# Reshaping a minibinder's interface with an archaeal DUF3227 protein

The starting design is a 76-residue helical minibinder that lies against the helices of its target, a DUF3227 domain-containing protein from a Desulfurococcaceae archaeon.

Target sequence: MSKPKSGKSLPPLTDIITMLEHISEARGVFYLNLFITCLAGYAVNLWLGGLISSEELRKYFSKLCEVLISESYELDKDVMEIVTTLGSDTITEATYDEIINKILMIFKDMP

Starting design: MKRLRKRIRKRIRKRISRESLEFIEFLLEDNMEAIREQIEKLGEDSELVEKLKFFLERLEENKEIVREELKEVEKE

Computed backbone of the complex, before any changes:
């Protein structure tokens, strides 16, 4: 039996905040949206794999949502809606499917 | 060190850091692997598999954009 890949975790939120500042200062709108969308996908897949709890996921994105709003980052509306949902709702298998489909549609529509 | 003064500056844009690009690439690759695993579970003849393969192609294109920017950063 192979075991799941161990060692994956949510990056410390302070690291994410630092990267947001750097990306925003650069030519950032494409990379900012790509970064947050990828982070959301990564995090929900950690949850699906049992590596983080639904409460850890929600708390992480609740705090990230506060930062994104308070700093007025230029995120697309659909990207921001994913962050808001992850931070406000306890994820389930049904809501995971909805969130992943939205994430994939965002990736499809990126340039 | 960081300041609200970024809005006061004359918008001298910095190039995105290598560390940020490498992390974005890592996150992209993880998302792509998750899609590949889903495709493997669903079997070859599903309409969902064709949709997922299309999404995988789009993420590969996004990854190439990131890799091209990494090449530019490495020249600096």
């Amino acid at each position: 039996m192979s075991k799941p890949k161990s060692g994956k975790s949510l990056p410390p939120l302070t690291d994410i905040i630092t990267m947001l500042e750097h990306i925003s200062e650069a030519r950032g709108v494409f990379y900012l949206n790509l970064f947050i969308t990828c982070l959301a996908g990564y995090a929900v897949n950690l949850w699906l794999g049992g590596l983080i709890s639904s409460e850890e996921l929600r708390k992480y994105f609740s705090k990230l949502c506060e930062v994104l709003i308070s700093e007025s980052y230029e995120l697309d509306k659909d990207v921001m809606e994913i962050v808001t949902t992850l931070g406000s709702d306890t994820i389930t298998e049904a809501t995971y499917d909805e969130i992943i489909n939205k994430i994939l549609m965002i990736f499809k529509d990126m340039p | 060190m960081k300041r609200l003064r970024k809005r006061i500056r004359k918008r001298i844009r910095k190039r995105i850091s290598r560390e940020s690009l490498e992390f974005i690439e890592f996150l992209l690759e993880d998302n792509m692997e998750a899609i590949r695993e889903q495709i493997e579970k669903l079997g070859e003849d599903s309409e969902l598999v064709e949709k997922l393969k299309f999404f995988l192609e789009r993420l590969e294109e996004n990854k190439e954009i990131v890799r091209e920017e990494l090449k530019e950063v490495e020249k600096e």

The binder's second helix lays F23, I24, L27 and L28 along a largely hydrophobic strip that includes target Y31, L34, F35, C38 and Y42. Its third helix brings F55, R58 and L59 to the target's C-terminal region, around L104, F107 and K108. A binder loop carrying R13, K14 and I16 covers the edge near target E25 and R27.

All structures and binding effects here are computed predictions that only experiments could confirm. Each mutant is compared with its parent, the best design so far, and substitutions always refer to the binder.

## 1. What does N31Y + R58M + N62K do?

Result: The predicted effect is strongly negative, and the starting design stays. Tyrosine 31 reaches target N45 but gives up the asparagine's hydrogen bond to the target C38 backbone. Methionine 58 cannot make the arginine's bonds to the backbone of target K108 and M110, although lysine 62 adds bonds at target F107 and M110. The lost bonds may matter in this parent, but no substitution can be singled out.

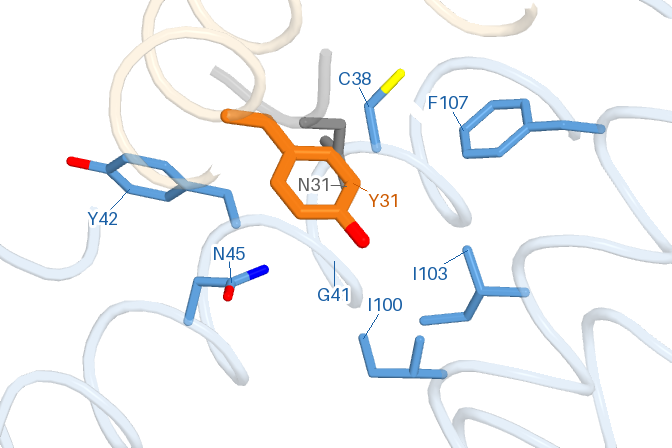
N31Y, with the old side chain in gray, the new one in orange and target residues including C38, G41 and N45 in blue. Dashes in these pictures mark polar contacts in a single prediction; the text follows the consensus of the predictions, so the two can differ.

## 2. How does L27F + L59T fare?

Result: This mutant scores far below the parent. Phenylalanine 27 meets the same target residues as leucine did (F35, C38, L39 and Y42), while threonine 59 loses the leucine's contact with target F107. The binder also sits differently, so extra bulk at 27, less hydrophobic surface at 59, or both may disturb the fit.

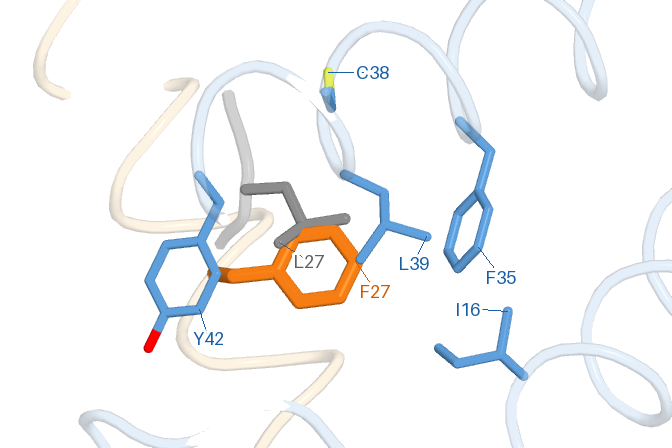
L27F beside target F35, C38, L39 and Y42.

## 3. What happens with F23Y + F55L + L59A?

Result: The predicted effect is large and negative. Tyrosine 23 keeps target M19 and F35 but loses P11. Leucine 55 retains only target L104, and alanine 59 hardly reaches target F107. Shrinking two hydrophobic side chains on the third helix plausibly leaves that face underpacked.

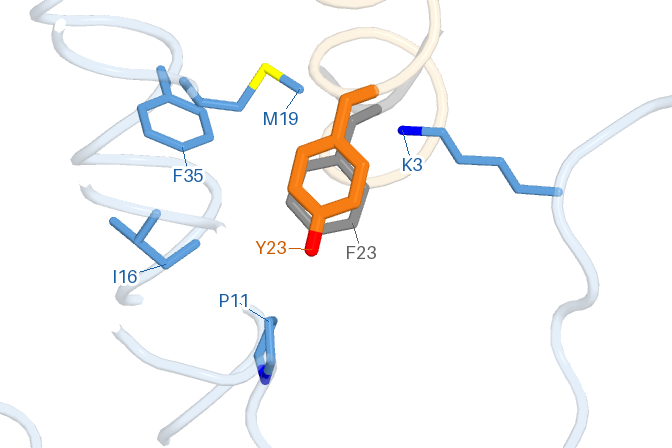
F23Y among target P11, I16, M19 and F35.

## 4. What about F23Y + Q38N?

Result: The mutant scores above the parent and takes its place. Glutamine 38 had no stable partner, whereas the shorter asparagine hydrogen-bonds to the backbone of target N45 and G49 and rests against target L48. Tyrosine 23 again touches target M19 and F35. The contacts suggest that a better-placed amide at 38 drives the gain, though neither substitution is tested alone.

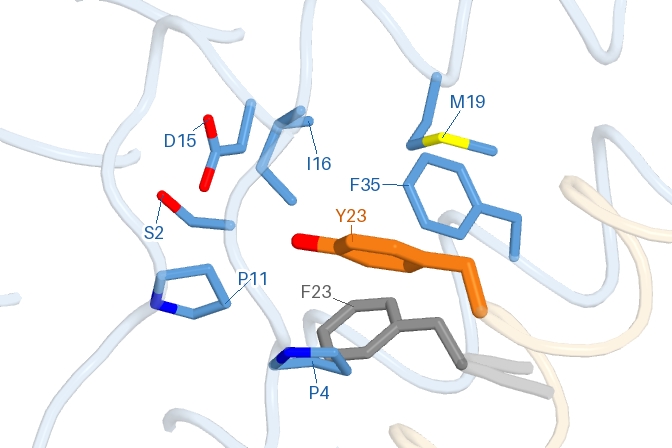
F23Y with target P11, D15, M19 and F35.

## 5. How does D30L + N31Y + N62K compare?

Result: The predicted effect is positive, and all three substitutions carry forward. Leucine 30 replaces a charge beside the ring of target Y42. Tyrosine 31 trades hydrogen bonds to target C38 and N45 for packing across C38, G41, Y42 and F107, where the glycine presumably leaves room for a ring. Lysine 62 keeps target L34 and F107, adds M110 and bonds to the F107 backbone.

N31Y and N62K also appear in mutant 1, so context matters. Here they come with D30L, keep R58 and build on a different parent.

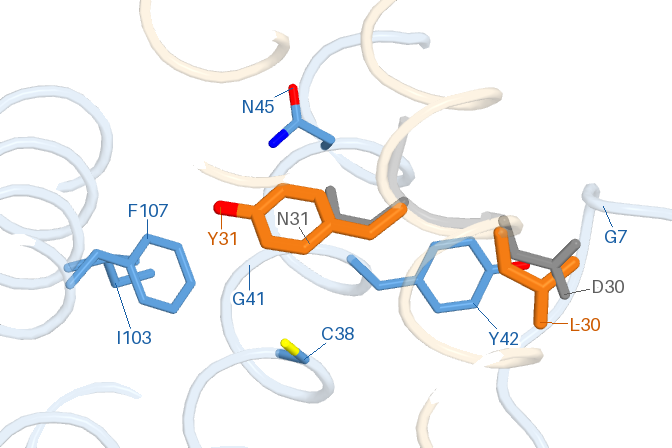
N31Y and D30L near target C38, G41, Y42 and F107.

## 6. What does L48A + K51E + I65L change?

Result: It scores level with the parent, which stays. Alanine 48 lets go of target L48, and glutamate 51 loses the lysine's salt bridge to target D97 and hydrogen bond to N101. Leucine 65 keeps target F30 and adds target Y31. Either the lost contacts contribute little or the gains offset them.

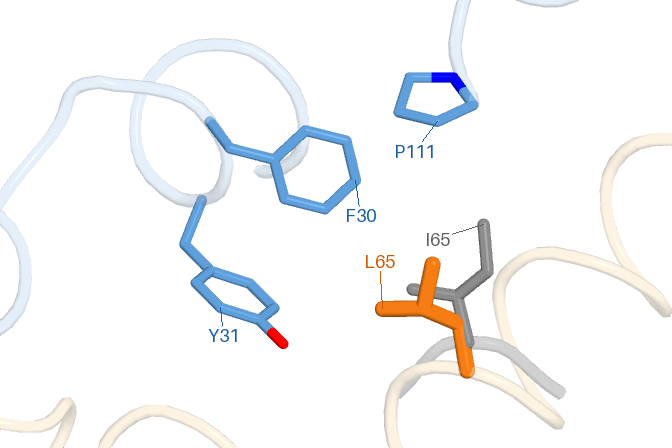
I65L next to target F30, Y31 and P111.

## 7. Where does E19K + L27V land?

Result: The predicted effect is neutral, and neither substitution is kept. Position 19 only grazes the target with either charge. Valine 27 loses target Y42 but still meets F35, C38 and L39, so a smaller aliphatic side chain seems sufficient here.

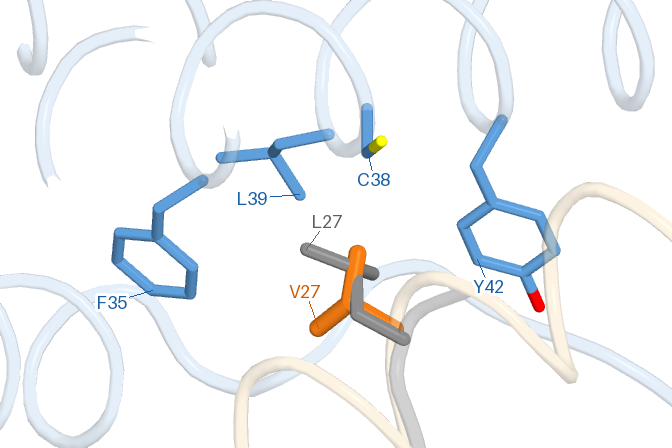
L27V facing target F35, C38, L39 and Y42.

## 8. What comes of A34V + K41E?

Result: This mutant scores about the same as the parent. Alanine 34 touched only target Y42, while valine also reaches K8, N45 and L46. The hydrogen bonds from binder K41 and N38 to the target G49 backbone disappear, which could cancel any benefit from that packing.

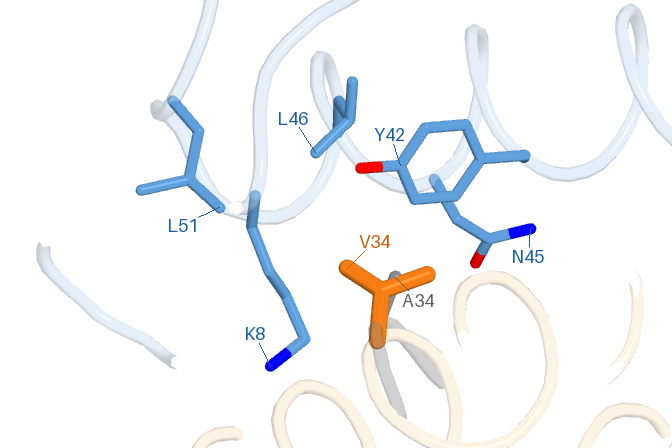
A34V among target K8, Y42, N45 and L46.

## 9. How does S17Q + F55Q fare?

Result: It scores below the parent. Phenylalanine 55 lay in a hydrophobic patch of target I100, I103, L104 and F107. Glutamine keeps only I100 and instead hydrogen-bonds to target N45 and Y96. In the loop, glutamine 17 picks up target Y31 as binder I16 loses it. Either region could contribute to the drop.

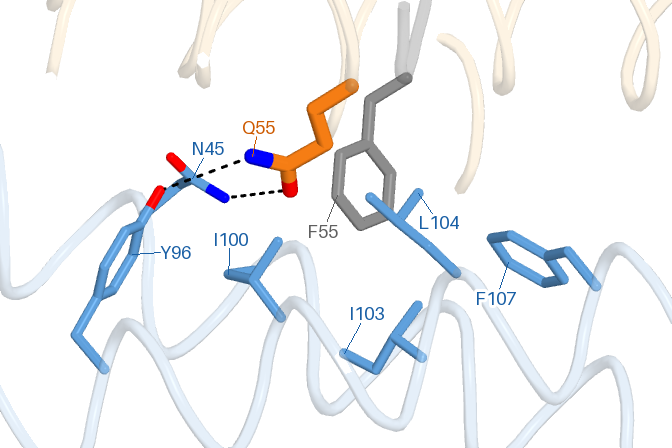
F55Q with target N45, Y96, I100, L104 and F107.

## 10. What is the effect of I16K + A34V?

Result: The prediction is essentially unchanged. Lysine 16 exchanges the isoleucine's packing against target A26 and Y31 for contact with H22 and a salt bridge to E25. Valine 34 makes the same broader contacts as in mutant 8, again with no net gain, so touching more of the target is not automatically an improvement.

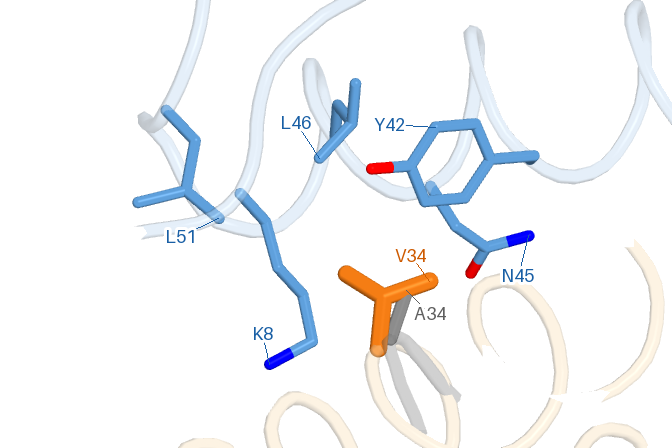
A34V beside target Y42, N45, L46 and L51.

## 11. What happens with L30M + Y31I + K41Q?

Result: The mutant scores on a par with the parent. Methionine 30 stays against target Y42, and isoleucine 31 covers target C38, G41 and Y42 without reaching F107. Glutamine 41 drops the bond to target G49. Positions 30 and 31 appear to accept more than one hydrophobic shape.

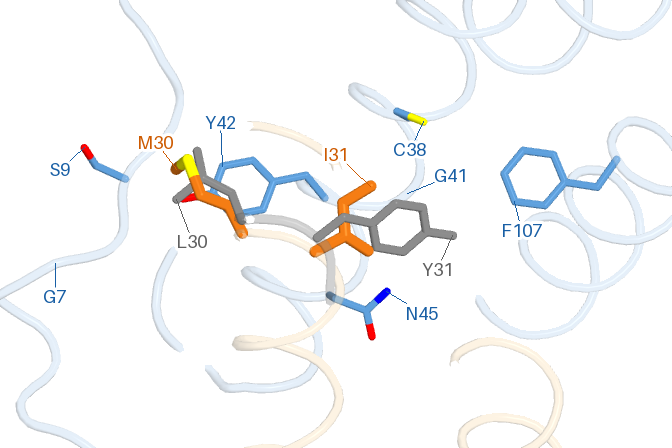
Y31I and L30M near target C38, G41, Y42 and F107.

## 12. How does F55Q + R58Q + I65M compare?

Result: The predicted effect is neutral, so the parent stays. Glutamine 55 again bonds to target N45 and Y96, this time keeping L104 as well as I100. Glutamine 58 settles against target L104, which the arginine only brushes in this parent, and methionine 65 keeps target F30.

F55Q is therefore tolerable in some combinations. The drop in mutant 9 may involve S17Q, or the accompanying substitutions here may compensate for the lost ring.

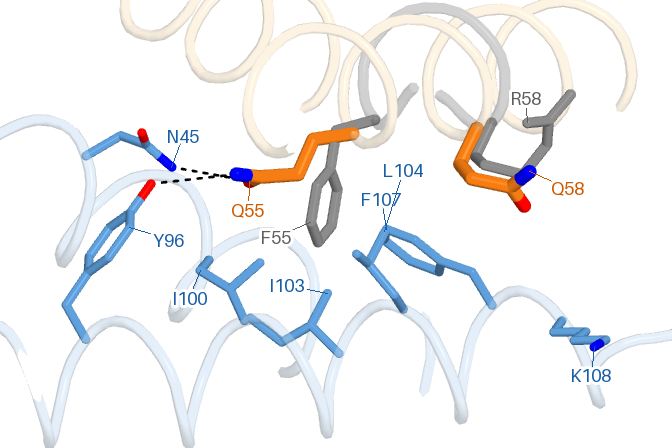
F55Q and R58Q with target N45, Y96, I100, L104 and K108.

## 13. What does R13Y + V66A + E69F do?

Result: It scores far below the parent. Tyrosine 13 loses the arginine's hydrogen bond to the target A26 backbone and finds no lasting replacement. Alanine 66 gives up glancing contacts with target Y31 and L34, while phenylalanine 69 stays on target Y31. Binder I16, I24 and K62 also shed contacts, suggesting a wider loosening that cannot be assigned to one substitution.

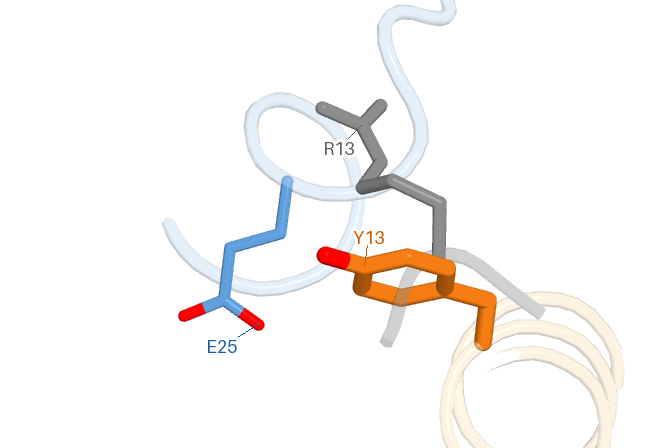
R13Y near target E25, with the old binder laid onto the new pose.

## 14. What about L27V + K41R?

Result: There is no clear predicted change. Valine 27 once more holds target F35, C38 and L39 without Y42, supporting the reading of mutant 7. Arginine 41 bonds to the backbone of target L48 instead of G49, apparently an even exchange.

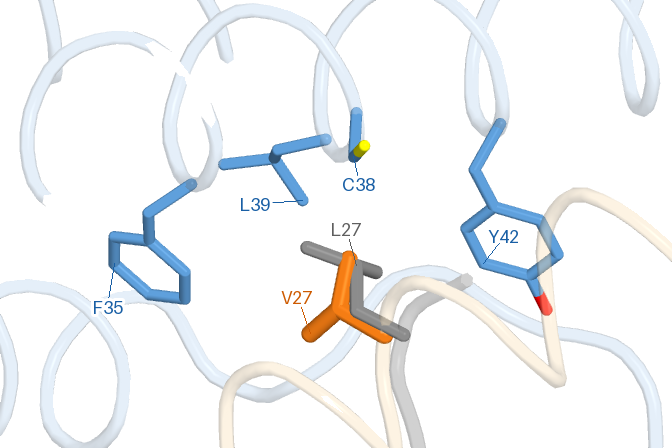
L27V alongside target F35, C38, L39 and Y42.

## 15. Where does I16A + I24V + Y31W land?

Result: The predicted effect is negative. Alanine 16 leaves target A26 and Y31 for H22, and valine 24 loses target I23 and Y31. Tryptophan 31 adds target N45, I103 and a bond to the G41 backbone, but binder F55 loses target F107. The larger ring may crowd its neighbor, or the two smaller side chains may leave target Y31 poorly covered.

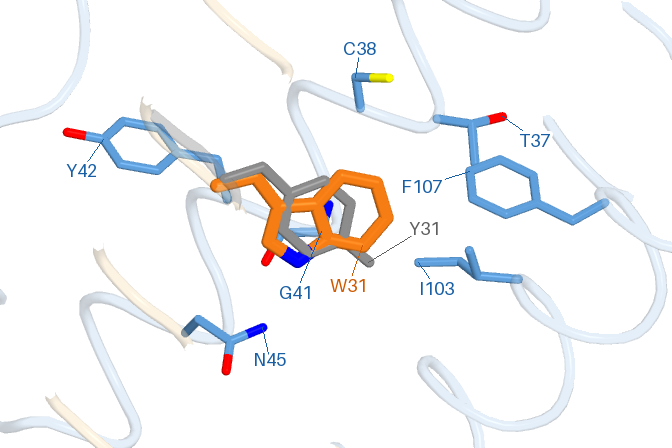
Y31W among target C38, G41, Y42, N45, I103 and F107.

## 16. What comes of K41R + K63R?

Result: This mutant scores about level with the parent. Arginine 41 again bonds to the target L48 backbone, and position 63 has no consistent target partner before or after. Both substitutions preserve positive charge, which fits the neutral outcome.

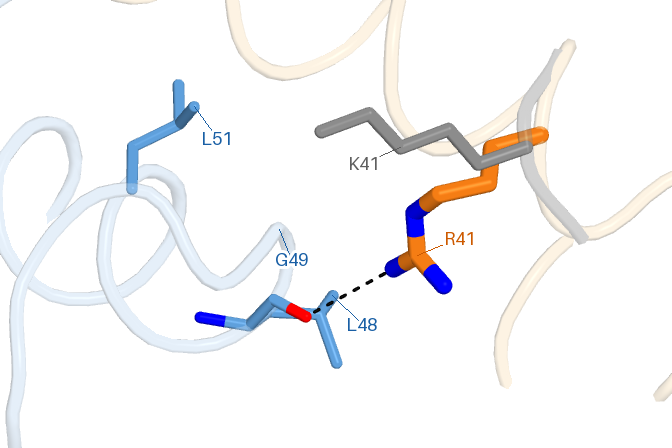
K41R next to target L48, G49 and L51.

## 17. How does K41T + L48F + F54I fare?

Result: The predicted effect is neutral, and the parent is retained. Threonine 41 loses the bond to target G49, phenylalanine 48 moves from target L48 to E93 and Y96, and isoleucine 54 keeps target L104. This end of the interface seems to tolerate varied side chains.

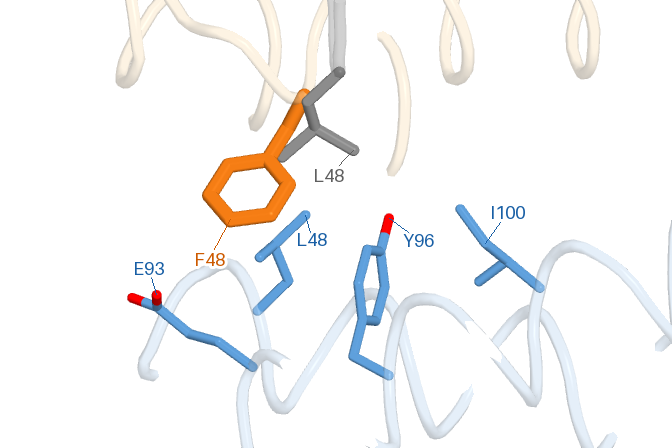
Binder L48F with target L48, E93, Y96 and I100.

## The best design

The best design is mutant 5, which scores above the start and has a confidently predicted interface. It carries F23Y + Q38N from mutant 4 together with D30L + N31Y + N62K.

Final sequence: MKRLRKRIRKRIRKRISRESLEYIEFLLELYMEAIRENIEKLGEDSELVEKLKFFLERLEEKKEIVREELKEVEKE

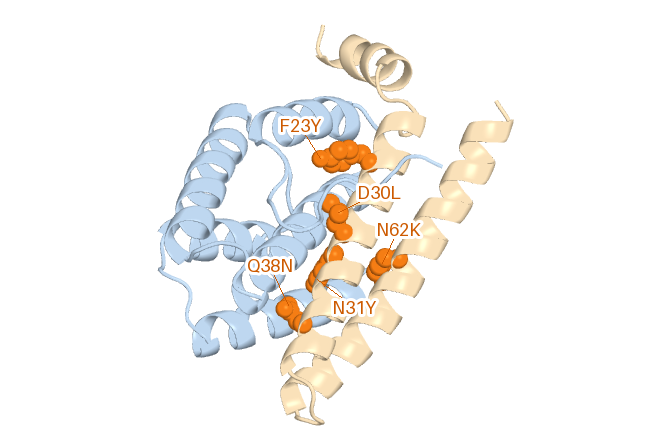
The final complex, with the target in pale blue, the binder in pale orange and side chains that differ from the start as orange spheres.

## What this target wants from a binder

The predictions favor hydrophobic coverage of the target helix running from Y31 to Y42. The binder supplies it with an aromatic ring at 23, isoleucine at 24, leucine or valine at 27, leucine or methionine at 30, and tyrosine or isoleucine at 31. On the third helix, binder F55 and L59 cover the target patch from I100 to F107, although glutamine at 55 is tolerated in one combination.

Around that core, the favored design has polar side chains that reach the target's backbone: binder R13 to target A26, binder N38 to target N45 and G49, and binder K62 to target F107. Binder position 41 accepts many residues, and 19, 34, 48, 51, 54, 63 and 65 all change with little net predicted effect.

The predictions disfavor combinations that shrink binder L59, put a ring at 27, trim I16 and I24 while enlarging 31, or replace R13 along with V66 and E69. Because every mutant carries several substitutions, these lessons apply most firmly to the combinations, and a substitution that appears in a low-scoring mutant can still belong in a better design.